# Designing a minibinder for a ParB N-terminal domain-containing protein

The target is a ParB N-terminal domain-containing protein from Acidimicrobiia.

Target sequence: MSREDPYSVDAAKQAEADGHLGEWVTSFLSSPGSDNEALAAQLAFAGASFVGPVRLALDDLHPLAGPADHDFEIPVPAREWDDEVDAMDESLARGWEPPPLLVSYREGHYVLEDGNHRHDALRRAGATHTWAIVAFWDEAARADFSARPEQGEPSPPH

Starting binder: SISEGELKLDVFRKFRKLLSKFKDDEKKKEALKEFAEFAEEVFEKFKNEEEIRKRVDEKLDELREKYLKR

Computed backbone of the complex, before any changes:
Amino acid sequence: MSREDPYSVDAAKQAEADGHLGEWVTSFLSSPGSDNEALAAQLAFAGASFVGPVRLALDDLHPLAGPADHDFEIPVPAREWDDEVDAMDESLARGWEPPPLLVSYREGHYVLEDGNHRHDALRRAGATHTWAIVAFWDEAARADFSARPEQGEPSPPH
Amino acid sequence: SISEGELKLDVFRKFRKLLSKFKDDEKKKEALKEFAEFAEEVFEKFKNEEEIRKRVDEKLDELREKYLKR
């Protein structure tokens, strides 16, 4: 549909097909829409590899960041959190297509590395699944993921 | 038995947690640059997990004092 958005799901699929998914991820994390340069530096430092986008269940993802009145590794003041999520929910209601989430995988677990606000907004909007890119910190994690049965669908659901 | 990749992950997550306490975007950028350069040097120079963690903890204390305390 829209192919002009450089950070759409379709753009990510194209980057993966062209062999440039890692460059796409770094560009997105440095962009105003993500503003997560610390994560981009971490991924580059670790030499991370990527697959996706794939469809993942929101309930399988473990957020790193969240409102400070809960126990998250990266707490954010609850009012600030809710303001950001509310703005995203308004955008979703207007038909905004969010960029894929970025998760990391190890030993059967997904950690939500980027898109913690989008995850909460999607959940509040009633979504059960979304597009995600899966990052691997080492080859052992990637091999483990590849040995699993197919998890998501590369095409949109009906 | 922790892999080098797992150690890098742990180290940067500790840094990201510290960075989340910063209020000033310019200080965040300065700290990120300092830590990224430090991390490259320490992982190049050392292979022992205990030694790397000790040096990382010292660096994080330095950054905390420089940018969060006075």
């Amino acid at each position: 549909m829209s192919r002009e958005d450089p950070y759409s799901v379709d753009a990510a699929k194209q980057a993966e097909a062209d062999g440039h998914l890692g460059e796409w991820v770094t560009s997105f994390l440095s962009s105003p829409g993500s503003d997560n340069e610390a994560l981009a530096a971490q991924l580059a430092f670790a030499g991370a590899s990527f697959v996706g986008p794939v469809r993942l269940a929101l309930d399988d993802l473990h957020p790193l960041a969240g409102p400070a009145d809960h126990d998250f590794e990266i707490p954010v003041p609850a009012r600030e959190w809710d303001d950001e999520v509310d703005a995203m929910d308004e955008s979703l209601a207007r038909g905004w297509e969010p960029p894929p989430l970025l998760v990391s995988y190890r030993e059967g677990h997904y950690v939500l590395e980027d898109g913690n606000h989008r995850h909460d907004a999607l959940r509040r909007a009633g979504a059960t699944h979304t597009w995600a890119i899966v990052a691997f910190w080492d080859e052992a994690a990637r091999a483990d993921f590849s040995a699993r049965p197919e998890q998501g669908e590369p095409s949109p659901p009906h | 038995s922790i892999s080098e990749g797992e150690l890098k992950l742990d180290v940067f997550r500790k840094f990201r947690k510290l960075l989340s306490k910063f209020k000033d975007d310019e200080k965040k950028k300065e700290a990120l640059k300092e830590f990224a350069e430090f991390a490259e040097e320490v992982f190049e120079k050392f292979k022992n997990e205990e030694e790397i963690r000790k040096r990382v903890d010292e660096k994080l204390d330095e950054l905390r004092e420089k940018y969060l305390k006075r």

Every structure and binding effect described here is a computational prediction, not a measurement.

## The binder's second helix

Q: Is predicted binding preserved, improved, or reduced following E40S?

A: Preserved. Glu40 rests against the target's Phe45, while the shorter serine only grazes it, so this contact seems to contribute little. The starting design remains the reference, the best design so far, on which each step builds.

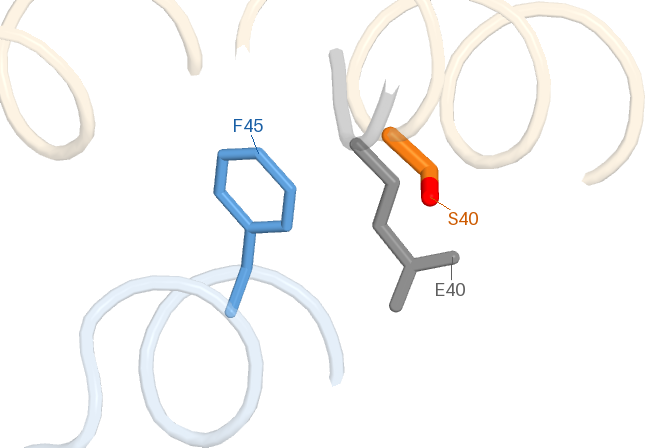
E40S beside the target's Phe45, with the old side chain gray, the new one orange and target residues blue. Only one of the repeated predictions is pictured each time, with dashes for its possible hydrogen bonds; some don't hold up in repeat predictions, and the text doesn't count them.

Q: Should the L32T variant be considered a downgrade from the reference?

A: No, a predicted upgrade, and it becomes the reference. Leu32 lies against the target's Glu37 and Ala38, and threonine keeps only Ala38. The binder's Lys29 now meets Glu37, though its Asp25 nears the like-charged target Asp35. A smaller, more polar residue may suit this acidic edge.

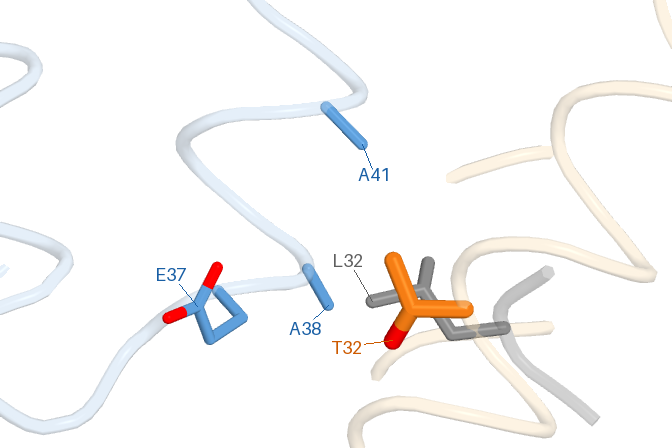
L32T with the target's Glu37, Ala38 and Ala41.

## The first helix and its surroundings

Q: Is modelled binding diminished in the E6R/F15H/R16K/K29S variant?

A: Yes, greatly, and no reliable bound arrangement emerges. In the reference, Arg16 touches the target's Leu39, hydrogen-bonds to Gln42 and the Glu113 backbone, and forms a salt bridge with Glu113. Lysine keeps the charge but may not sustain that network. The contacts of Phe15 with target Ala38 and Lys29 with Glu37 are also at stake, so blame cannot be assigned.

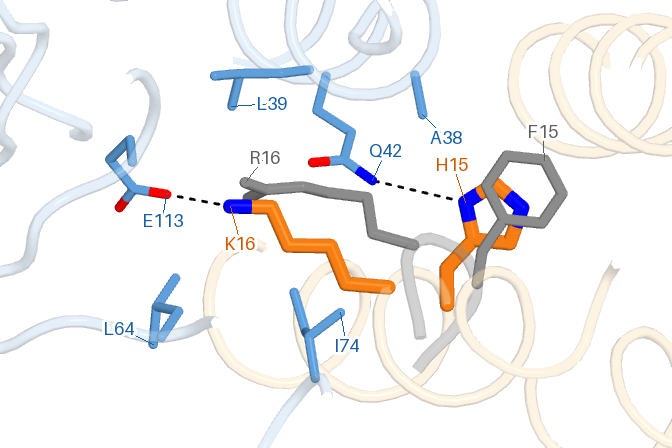
R16K and F15H with target residues including Ala38, Leu39, Gln42 and Glu113.

Q: Does E6Q/F15V/R16K/E40K compromise predicted recognition of the target?

A: Yes, severely, and again the binder finds no convincing placement. Both this step and the previous one replace Glu6, Phe15 and Arg16. Glu6 only brushes the target's Arg106 here, so suspicion falls more on the other two, though neither is isolated.

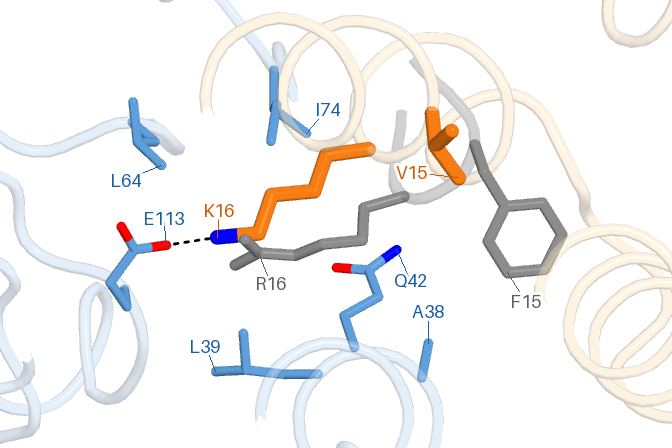
R16K and F15V with target residues including Ala38, Leu39, Gln42 and Glu113.

Q: Following L9M, is binding expected to be preserved, improved, or reduced?

A: Greatly improved, and the change is carried forward. Leu9, in helix 1, packs against the target's Trp137. Methionine keeps that contact, adds Gln42, Leu43 and Ala46, and makes a backbone hydrogen bond to Gln42. Its longer, flexible chain probably fits this largely nonpolar patch better than branched leucine.

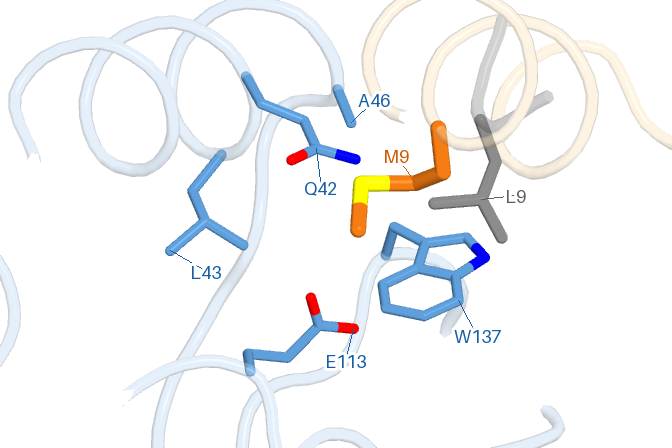
L9M with target residues including Gln42, Leu43, Ala46 and Trp137.

Q: Would K8I/F12E/L19D/E40P be a downgrade from the reference?

A: Yes, a large predicted downgrade. Phe12 covers the target's Ala41, Gln42 and Phe45, whereas glutamate loses Ala41 and Phe45 and approaches the like-charged Glu113. Ile8 lacks the hydrogen bond from Lys8 to the Phe45 backbone, Asp19 makes no lasting contact, and Met9 loses Gln42 and Ala46. Pro40 still meets Phase-adjacent target surface at Phe45 but may strain helix 2. Any of these could contribute.

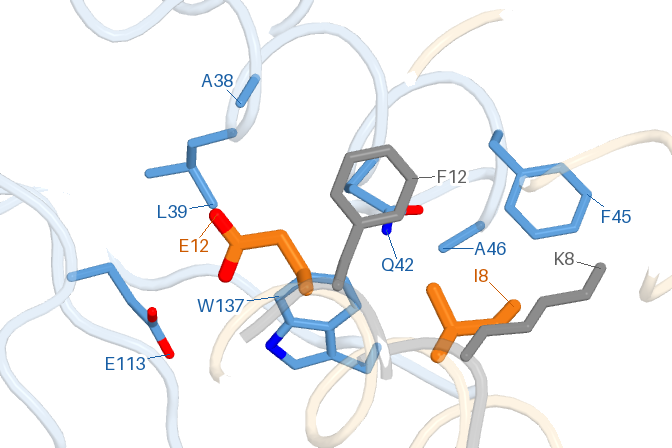
F12E and K8I with target residues including Gln42, Phe45, Ala46 and Glu113.

Q: Is computed binding diminished in the E6Y/K8E/M9Q/R13P variant?

A: Yes, sharply, with no dependable complex. The changes remove the salt bridges from Glu6 to target Arg106 and from Arg13 to target Glu113, reverse the charge of Lys8 and make position 9 polar. Proline may also distort helix 1. These effects cannot be separated.

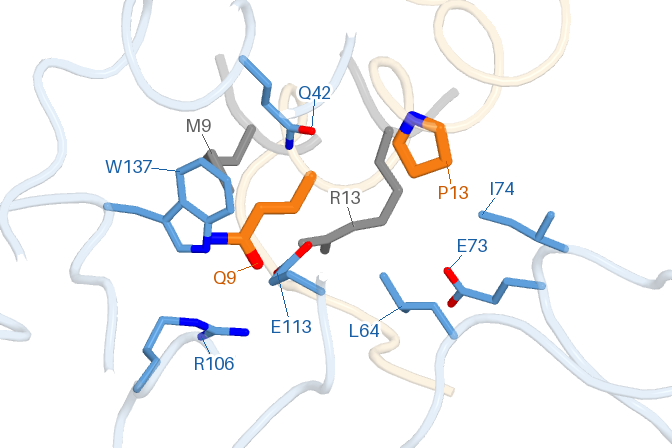
M9Q and R13P with target residues including Gln42, Leu64, Glu113 and Trp137.

Q: Does K23R compromise recognition of the target?

A: No, predicted recognition is essentially unaffected, and the reference stays. Position 23 lies in a binder loop, where neither lysine nor arginine holds a lasting contact with the target.

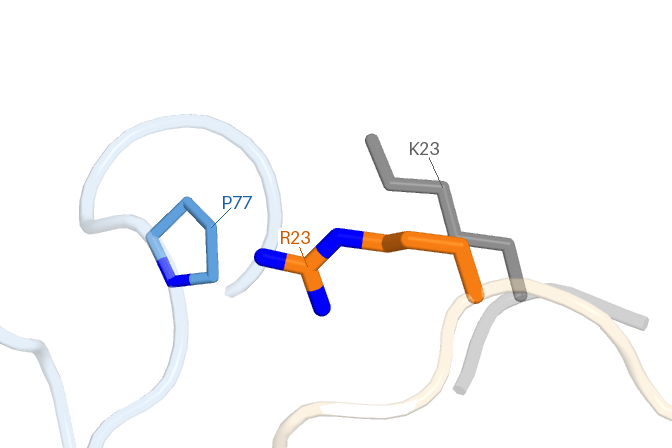
K23R with the target's Pro77.

Q: Is predicted binding preserved, improved, or reduced following R16A?

A: Greatly reduced. Alanine gives up the packing of Arg16 on the target's Ala38 and Leu39, its hydrogen bonds and its salt bridge to Glu113, and merely brushes Gln42. Met9 also loses Gln42 and Ala46, and new contacts from the binder's Ser3 and Arg13 do not compensate. This single change points to Arg16 as an anchor.

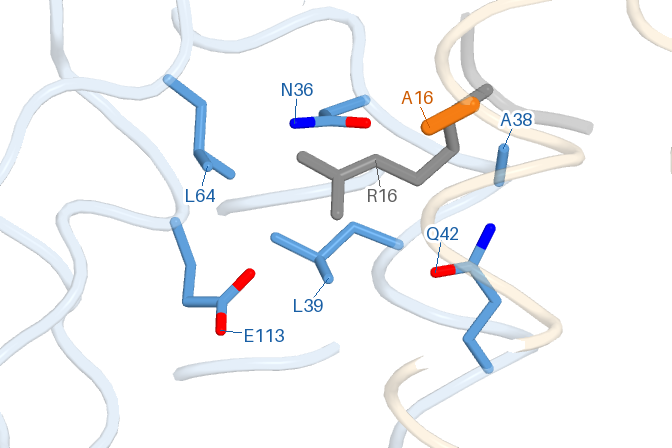
R16A with target residues including Ala38, Leu39, Gln42 and Glu113.

## The margins and beyond

Q: Should G5P/L19W/K23R/E40K be considered a downgrade?

A: No, a predicted upgrade, and all four changes enter the reference. Leu19 only skims the target's Ala38, while the broad tryptophan ring packs against Asn36 and Ala38. Pro5 meets target Asp138, where glycine only skimmed Ala46 and Trp137. Arg23 makes no lasting contact, and Lys40 hardly reaches Phase-side Phe45. Trp19 and Pro5 are plausible contributors, but neither is tested alone. The gain comes despite Met9 losing Gln42 and Ala46.

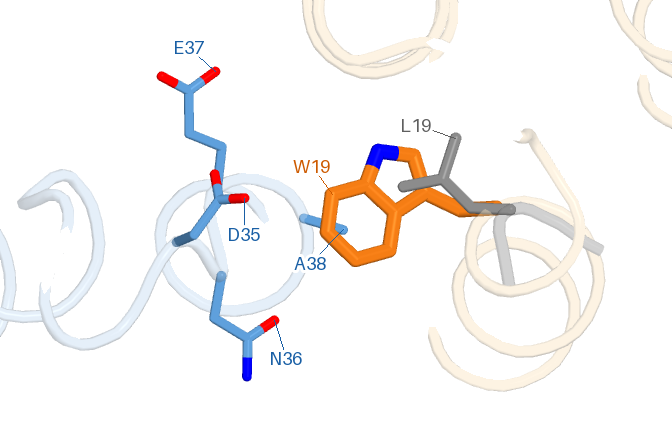
L19W with the target's Asp35, Asn36, Glu37 and Ala38.

Q: Is modelled binding diminished in the D61K variant?

A: No, it is about the same, and the reference is kept. Position 61 is in the binder's third helix and has no steady target contact with either charge.

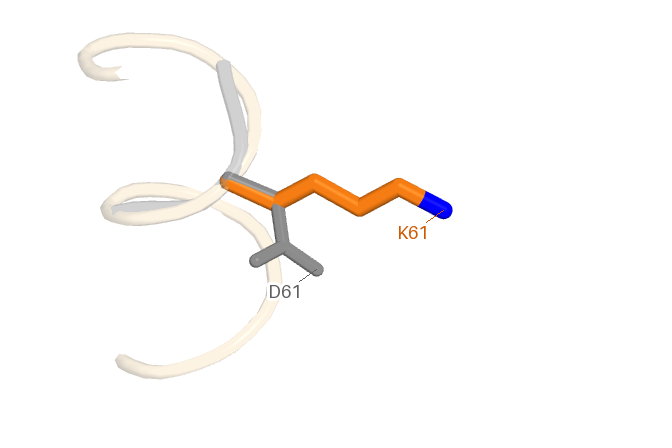
D61K, with no target residue close enough to be drawn.

## The binder's aromatic side chains

Q: Does F12M compromise predicted recognition of the target?

A: Yes, severely. Methionine touches the same target residues as Phe12, namely Ala41, Gln42 and Phe45, so the contacts alone do not explain the loss. A flat, rigid ring may fit this surface more closely. Met9 regains its backbone hydrogen bond to Gln42, which is evidently not enough.

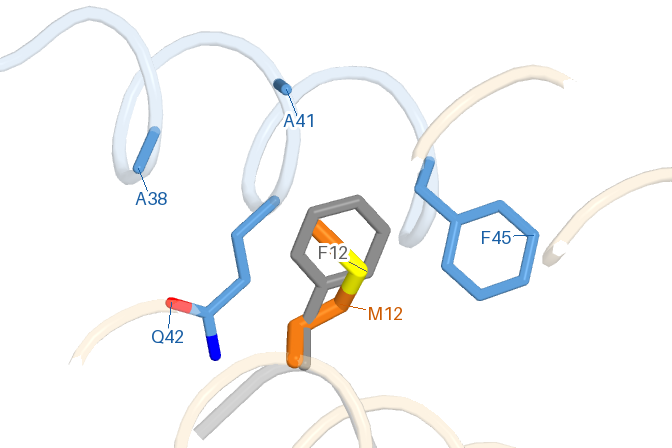
F12M with the target's Ala38, Ala41, Gln42 and Phe45.

Q: Following P5G/F12W/W19L/E58D, is binding expected to be preserved, improved, or reduced?

A: Reduced. Trp12 keeps the partners of Phe12, but the reversions at 5 and 19 give up packing on the target's Asp138, Asn36 and Ala38. Phe15 and Arg16 lose Ala38 too, while Thr32 gains it; position 58 stays out of contact. The loss is smaller than with F12M, which fits a preference for a ring at 12 without establishing it.

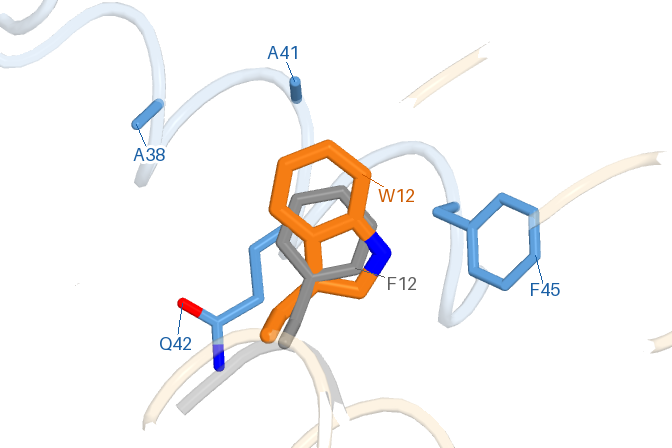
F12W with the target's Ala38, Ala41, Gln42 and Phe45.

Q: Would F15L be a downgrade from the reference?

A: Yes, a large predicted downgrade. Leucine still touches the target's Ala38, but Trp19, one helical turn away, loses both Asn36 and Ala38. The Phe15 ring may therefore help position its neighbour as well as cover the target.

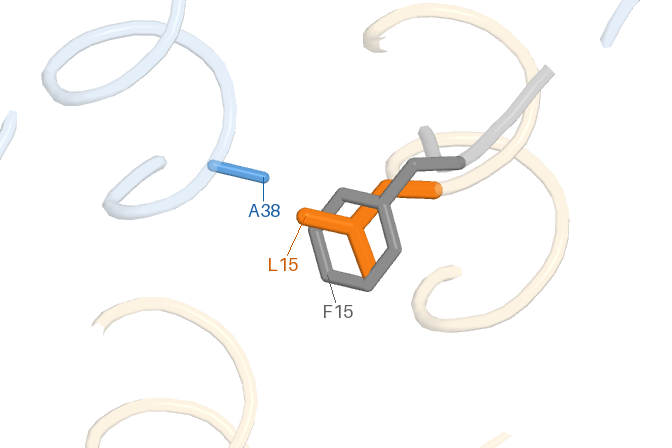
F15L with the target's Ala38.

Q: Is computed binding diminished in the F12M/R13G/F15Y/T32L variant?

A: Yes, greatly. Gly13 loses the salt bridge to the target's Glu113, and Tyr15 does not hold the Ala38 contact of Phe15. Leu32 adds Ala38 to its contact with Glu37, but reverses an earlier favorable change. F12M is very costly alone, so the share of the others is uncertain.

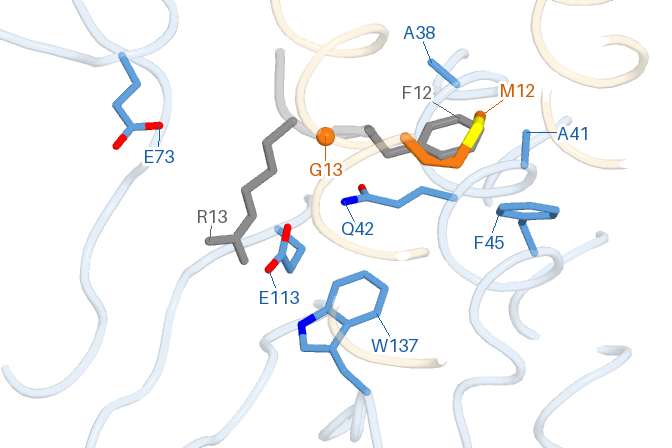
F12M and R13G with target residues including Ala41, Gln42, Phe45 and Glu113.

Q: Does E6H/K8L/F15H/F43M compromise predicted recognition of the target?

A: Yes, severely, and no trustworthy binding position is found. The variant replaces Glu6, which pairs with the target's Arg106, Phe15 on Ala38, and both Lys8 and Phe43 on Phe45. Losing Phe15 is a plausible cause, given F15L, but need not be the only one.

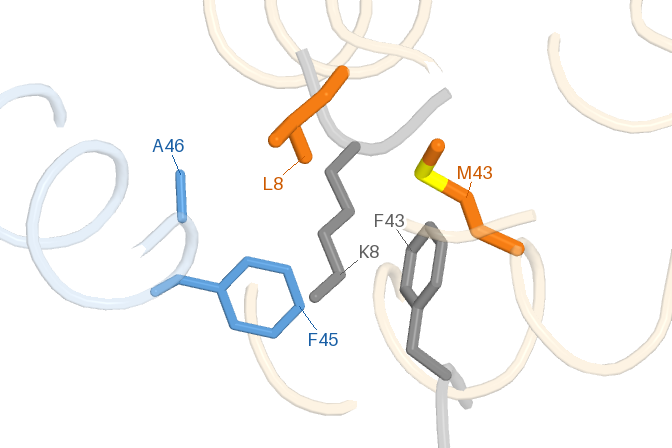
K8L and F43M with the target's Phe45 and Ala46.

## Around the target's Phe45

Q: Is predicted binding preserved, improved, or reduced following A36M?

A: Preserved, so the change is not kept. Ala36, in helix 2, scarcely reaches the target's Ala41, whereas methionine packs against Ala41, Ala44 and Phe45. Phe12 loses Ala41, however, so the gain and loss may cancel.

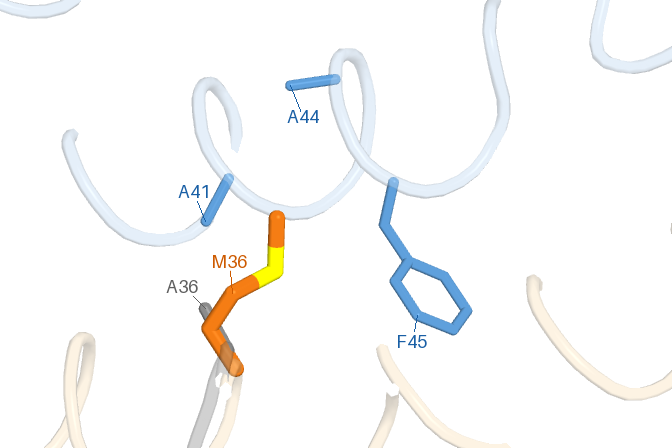
A36M with the target's Ala41, Ala44 and Phe45.

Q: Should F43Y be considered a downgrade?

A: Yes, a predicted downgrade. Both rings pack against the target's Phe45, so the contacts offer no clear reason. The added hydroxyl may be poorly accommodated in this nonpolar spot.

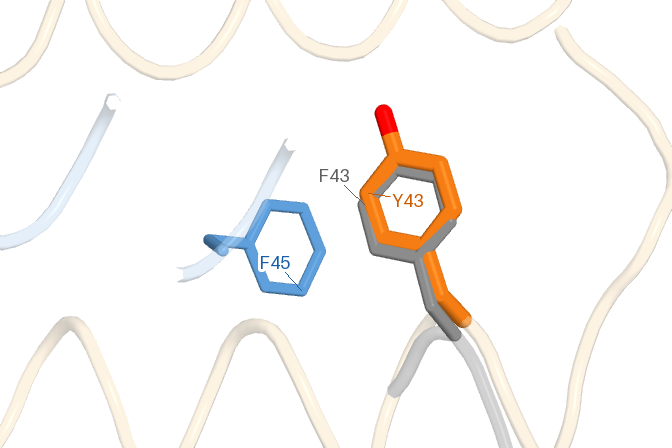
F43Y with the target's Phe45.

Q: Is modelled binding diminished in the A39G variant?

A: Yes, diminished. The methyl group of Ala39 rests on the target's Phe45, which glycine hardly touches. Glycine may also make helix 2 less stable.

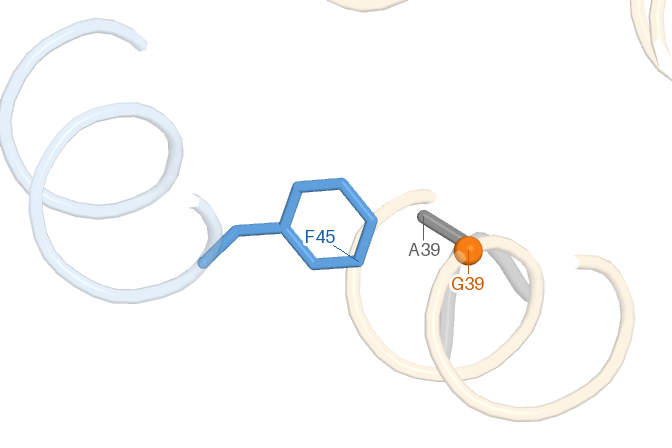
A39G with the target's Phe45.

## What this target wants from a binder

The best design carries G5P/L9M/L19W/K23R/L32T/E40K. It is predicted to bind far better than the start, with a confidently modelled interface.

Final binder: SISEPELKMDVFRKFRKLWSKFRDDEKKKEATKEFAEFAKEVFEKFKNEEEIRKRVDEKLDELREKYLKR

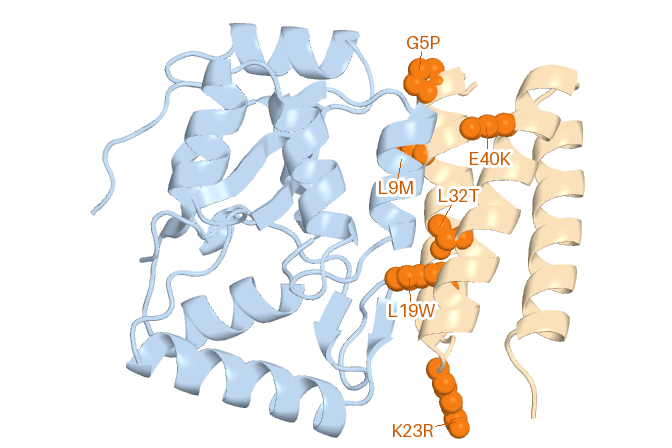
The final complex, with the target pale blue, the binder pale orange and side chains that differ from the start as orange spheres.

The predictions favor an interface carried mainly by the binder's first helix: methionine at 9 against the target's Trp137, phenylalanine at 12 over Ala41, Gln42 and Phe45, phenylalanine at 15 on Ala38, and arginine at 16 bonded to Gln42 and Glu113. In helix 2, they favor alanine at 39 and phenylalanine at 43 against the target's Phe45, and threonine over leucine at 32, beside Glu37.

The binder's Pro5 and Trp19 are supported only as part of a group, and its Glu6, Lys8 and Arg13 make plausible contacts but are never changed alone. Positions 23, 36, 40 and 61 tolerate the single changes tried.

The predictions argue against removing Arg16, trading the rings at 12 or 15 for aliphatic chains, adding a hydroxyl at 43 or placing glycine at 39. Less certainly, they also disfavor proline within the middle of helix 1 and an acidic side chain near the target's Glu113.